# A nanobody interface on a bacterial HNH domain-containing protein

The surface this nanobody covers on its target, a bacterial HNH domain-containing protein, spans several strands, their adjoining loops and parts of nearby helices. All structures and binding outcomes described here are computer predictions, not measurements.

Target sequence: MFASPEREAGMIGEYECELCERIVGEVTKHHLIPRTRHSNKKNKKEFDRTEVRTRLALFCRPCHKQVHAVLTEKQLERDYNTLDFLKEHEEIAKFIAWIKTKPAGTQVTVRTNKKKGR

Starting nanobody: EVQLQASGGGFVQPGGSLRLSCAASGSLLRVGVVGWFRQAPGKEREFVSAIELVGGSESYYADSVKGRFTISRDNSKNTVYLQMNSLRAEDTATYYCAPASQLYGRDREDYWGQGTQVTVSS

Numbering is sequential along each chain, not by an antibody scheme, and mutations always refer to the binder. At the start, the binder's Val33, Glu52 and Val54 cover the target's strand residues Leu56 and Leu58, while framework residues Phe47 and Tyr60 lie against the helix bearing target Thr50 and Thr54. Binder Arg30, Glu52 and Glu58 form salt bridges with target Glu16, Lys29 and Arg53, respectively. Each trial modifies the best design so far and is compared with it.

## The helix contact and the surrounding loops

In trial 1, Ala50Val in CDR2 is predicted to be unfavorable for binding. The alanine rests against target Thr54, and with valine the complex cannot be modelled reliably. There may be room for little more than a methyl group here.

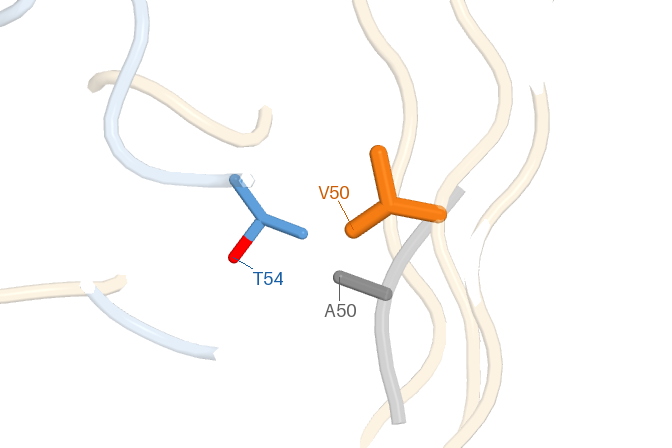
Ala50Val beside target Thr54, with the old side chain gray, the new one orange and target residues blue. Each close-up shows one of several predicted models, with close polar atoms joined by dashes; only those that persist from model to model count as bonds in the text.

Trial 2 checks Val33Ser in CDR1 with Gly105Ile in CDR3, and the pair looks like a downgrade in silico. Val33 contacts target Leu56, Gly105 has no lasting partner, and the variant's placement is uncertain. A polar serine could weaken the hydrophobic contact, or isoleucine could restrict the loop.

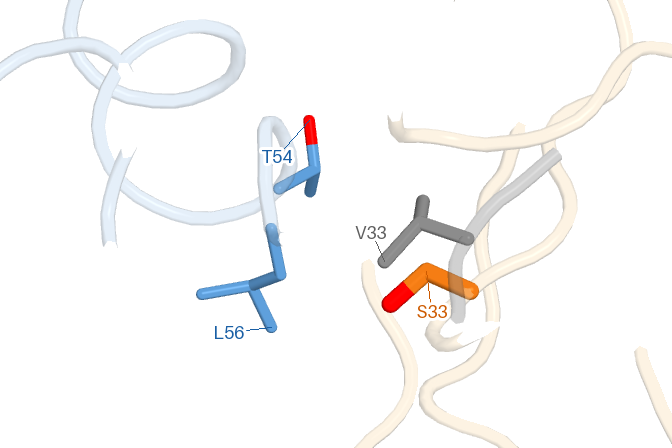
Val33Ser with target Thr54 and Leu56.

Trial 3 introduces Arg108Lys and Tyr111Glu in CDR3, which lower predicted affinity. Neither original residue touches the target consistently, and the variant has no dependable binding mode, so the contacts offer no explanation.

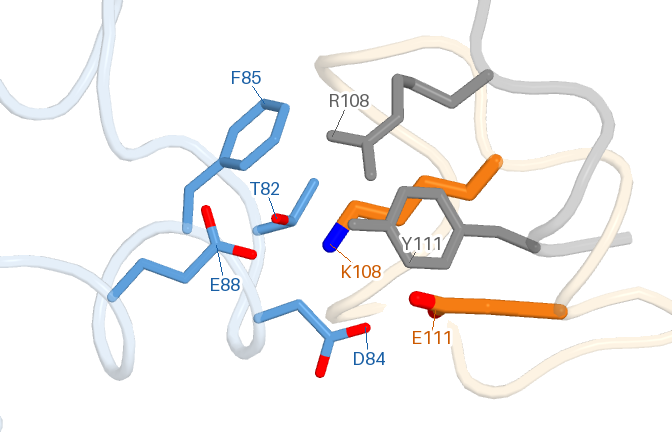
Arg108Lys and Tyr111Glu, overlaid on the earlier design's pose, with target Thr82, Asp84, Phe85 and Glu88.

## CDR1 and the strand surface

With Gly32Ile in CDR1, trial 4, predicted binding goes down. The glycine only grazes target Glu18 and Leu58, and the isoleucine variant cannot be placed with confidence. Branching next to the backbone may fit poorly here.

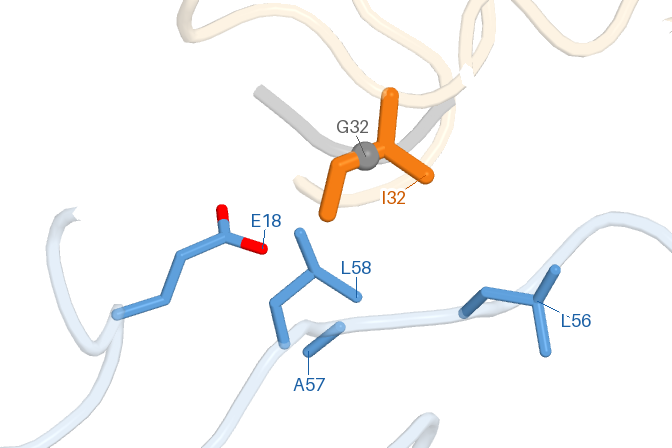
Gly32Ile with target Glu18, Leu56, Ala57 and Leu58.

In trial 5, Gly32Arg is predicted to be strongly unfavorable. Although target Glu18 is nearby, no credible complex emerges. A charged group may be costly to bury beside target Leu58.

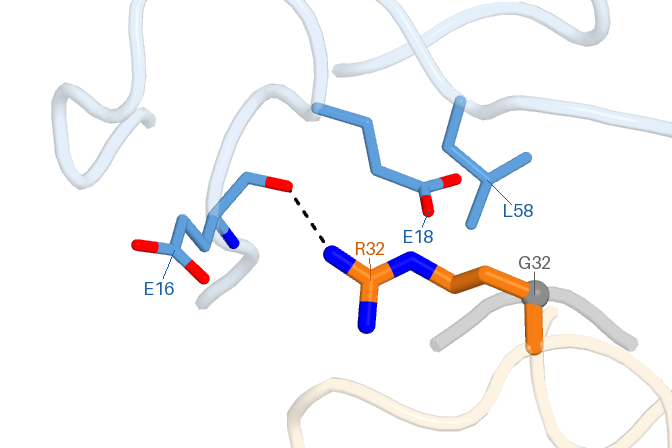
Gly32Arg with target Glu16, Glu18 and Leu58.

Trial 6 tests Val33Ile with Ser101Phe in CDR3, and the modelled result is a major downgrade. Ser101 hydrogen-bonds to target Glu18 and touches target Ala57 and Leu83, while Val33 meets target Leu56. The variant has no clear docking position. Phenylalanine removes the hydroxyl and adds bulk, but either mutation could contribute.

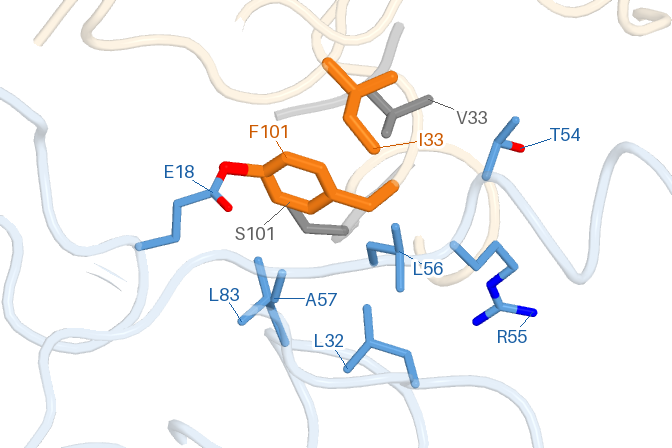
Ser101Phe and Val33Ile with target Glu18, Leu56, Ala57 and Leu83.

In trial 7, Gly32Met raises predicted affinity and is carried forward. Where glycine made only glancing contact, methionine lies across target Lys29, Leu56, Ala57 and Leu58. Being flexible, unbranched and uncharged, it probably fills this largely hydrophobic space in a way that isoleucine and arginine cannot.

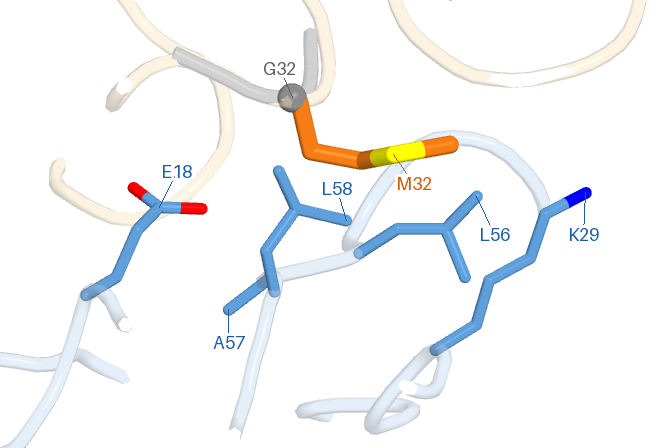
Gly32Met with target Lys29, Leu56, Ala57 and Leu58.

With Val33Met, trial 8, computed binding falls. Val33 now touches target Thr54 and Leu56, but methionine retains only Thr54. Binder Phe47 also loses target Glu51 and Thr54, and binder Ala50 loses Thr54, suggesting that the longer side chain disturbs the fit against the helix.

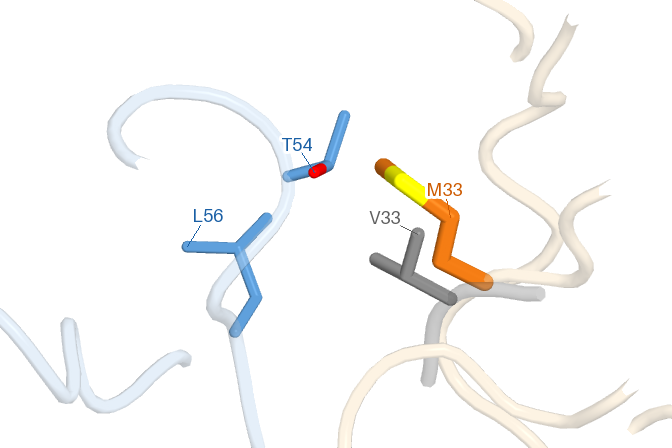
Val33Met with target Thr54 and Leu56.

## Where CDR3 and CDR1 meet the target

In trial 9, Gln102Arg with Asp107Gly in CDR3 is predicted to favor binding, and both mutations are kept. Gln102 only brushes target Leu83 and Asp84, whereas arginine forms a salt bridge with target Glu18. Position 107 has no stable contact before or after. The bridge is a plausible cause, although removing a negative charge near an acidic surface could also help.

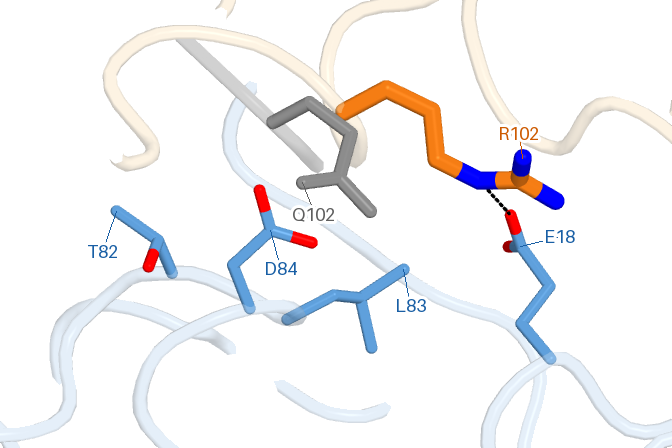
Gln102Arg with target Glu18, Thr82, Leu83 and Asp84.

Trial 10 checks Met32Tyr with Ala100Gly in CDR3, which together look like a large downgrade in silico. Tyrosine gives up target Ala57 but reaches target Met11 and hydrogen-bonds to target Lys29. Glycine loses the backbone hydrogen bond that Ala100 made to target Arg55.

The nanobody shifts, gaining polar links from CDR3 to target Glu51, Leu56 and Asp84. Meanwhile, binder Arg30, Val33 and Phe37 lose their packing against target Glu16, Leu56 and Glu51, respectively. The new bonds apparently do not compensate, and the effects of a bulky ring and a looser backbone cannot be separated.

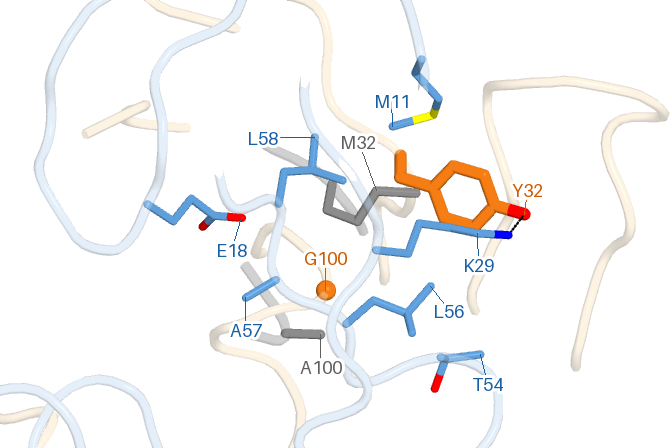
Met32Tyr and Ala100Gly with target Met11, Lys29, Leu56, Ala57 and Leu58.

In trial 11, Val33Ile alone lowers predicted affinity. Isoleucine touches target Thr54 and Leu56 just as valine does, so the contacts do not account for the decline.

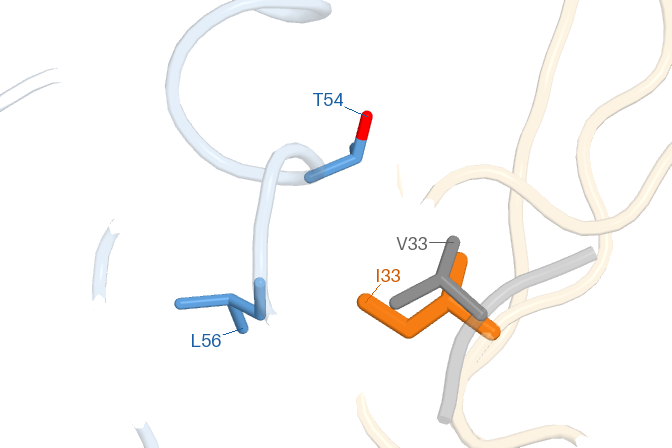
Val33Ile with target Thr54 and Leu56.

With Ala100Pro and Arg108Gly, trial 12, predicted binding goes up, and both are retained. Proline trades alanine's backbone hydrogen bond to target Arg55 for close packing against that residue and target Thr54. Position 108 still has no regular partner. Binder Leu29 gains target Tyr15, while binder Val33 and Ser101 lose target Thr54 and Leu83, respectively. Proline may brace CDR3, but its contribution is not isolated.

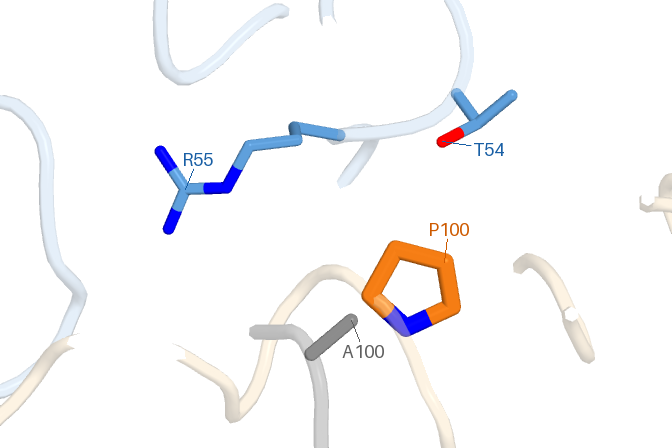
Ala100Pro with target Thr54 and Arg55.

In trial 13, Val33Phe with Arg102Gly is predicted to be highly unfavorable. The originals contact target Leu56 and Glu18, respectively, and the variant finds no convincing orientation. The ring may crowd the strand, and glycine cannot form the salt bridge.

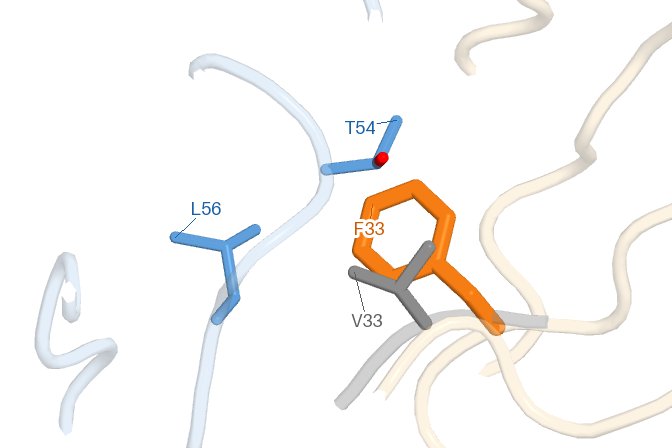
Val33Phe with target Thr54 and Leu56.

## Around target Glu16 and Glu18

Trial 14 tests Arg30Ser in CDR1, which looks like a wash in silico and is not adopted. Serine still touches target Glu16 but loses arginine's salt bridge, so that bridge appears to contribute little.

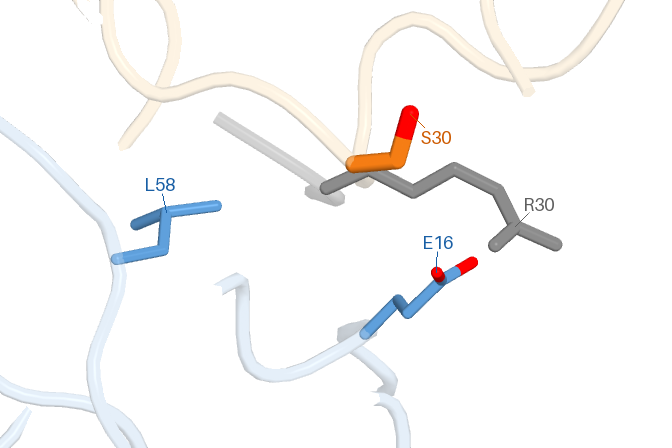
Arg30Ser with target Glu16 and Leu58.

In trial 15, Gly55Tyr in CDR2 with Ser101Tyr sharply lowers predicted affinity. Gly55 has no persistent contact, Ser101 meets target Glu18 and Ala57, and the variant's position is unresolved. As in trial 6, a ring at 101 may be too large, though a second mutation again confounds the result.

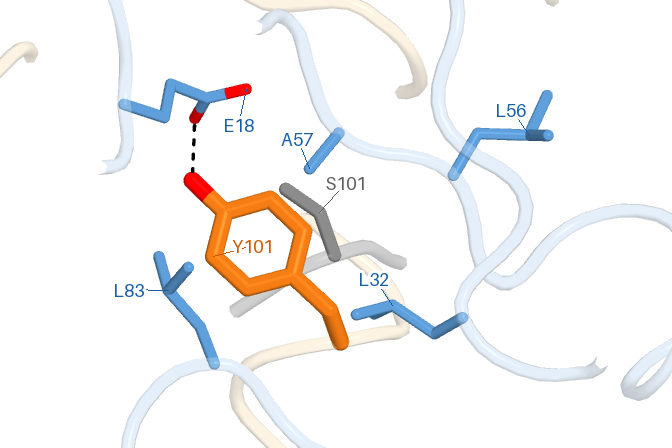
Ser101Tyr with target Glu18, Leu56, Ala57 and Leu83.

With Arg102Asn, trial 16, computed binding drops steeply. The short, neutral asparagine cannot replace the salt bridge to target Glu18, and no trustworthy complex is obtained. This single mutation supports a role for arginine's charge and reach in trials 9 and 13.

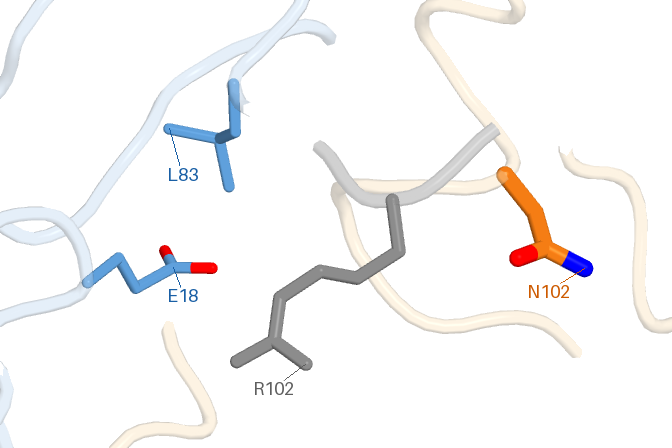
Arg102Asn, overlaid on the earlier design's pose, with target Glu18 and Leu83.

In trial 17, Ser101Thr is predicted to be strongly unfavorable. Threonine keeps target Ala57 and adds target Leu32, Arg55, Leu56 and Leu83, but loses the hydrogen bond to target Glu18. Binder Leu29 and Phe37 part from target Tyr15 and Glu51, and the backbone hydrogen bond between binder Arg106 and target Asp84 disappears. Even one extra methyl group seems to unsettle this site.

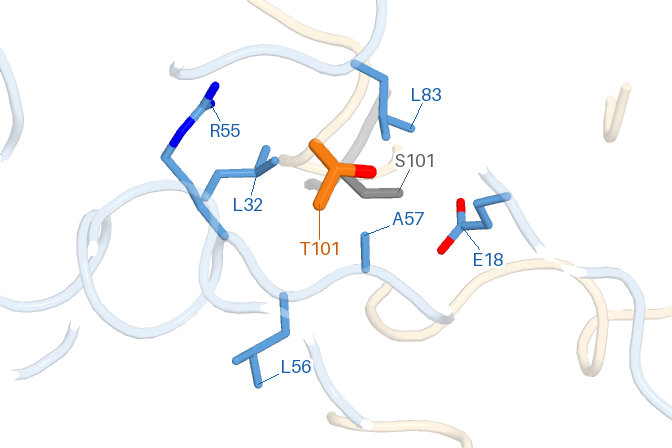
Ser101Thr with target Glu18, Leu32, Arg55, Leu56, Ala57 and Leu83.

## The interface as a whole

The best design overall comes from trial 12 and carries Gly32Met, Ala100Pro, Gln102Arg, Asp107Gly and Arg108Gly. It is predicted to bind far better than the starting nanobody, with a confidently modelled interface.

Final nanobody: EVQLQASGGGFVQPGGSLRLSCAASGSLLRVMVVGWFRQAPGKEREFVSAIELVGGSESYYADSVKGRFTISRDNSKNTVYLQMNSLRAEDTATYYCAPPSRLYGRGGEDYWGQGTQVTVSS

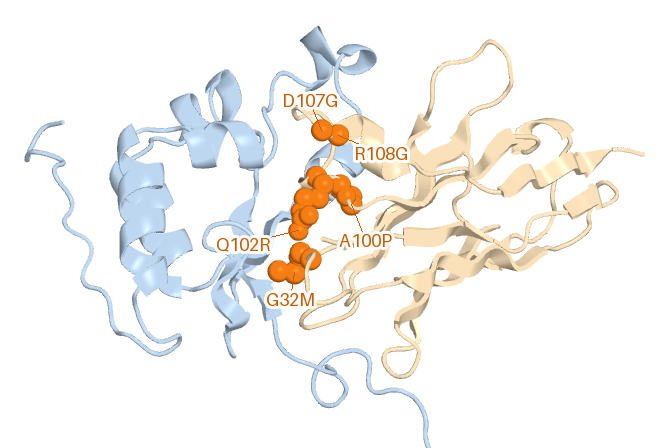
The final complex, with the target pale blue, the binder pale orange and side chains that differ from the start as orange spheres.

On the strand surface around target Leu56 and Leu58, the predictions favor a flexible hydrophobic methionine at binder position 32 and a compact valine at 33. At target Glu18, they favor a small hydrogen-bonding serine at binder position 101 and a long, positive arginine at 102. Beside target Thr54, they favor alanine at binder position 50 and, with less certain attribution, proline at 100.

The binder's Phe37, Phe47, Tyr60 and Tyr104 cover the helix around target Glu51, and its Glu52, Glu58 and Arg106 pair with target Lys29, Arg53 and Glu88, although none of these is tested by mutation. The salt bridge to target Glu16 appears dispensable. The predictions argue against extra bulk at binder positions 33, 50 and 101, against isoleucine or arginine at 32, and against losing the charge at 102.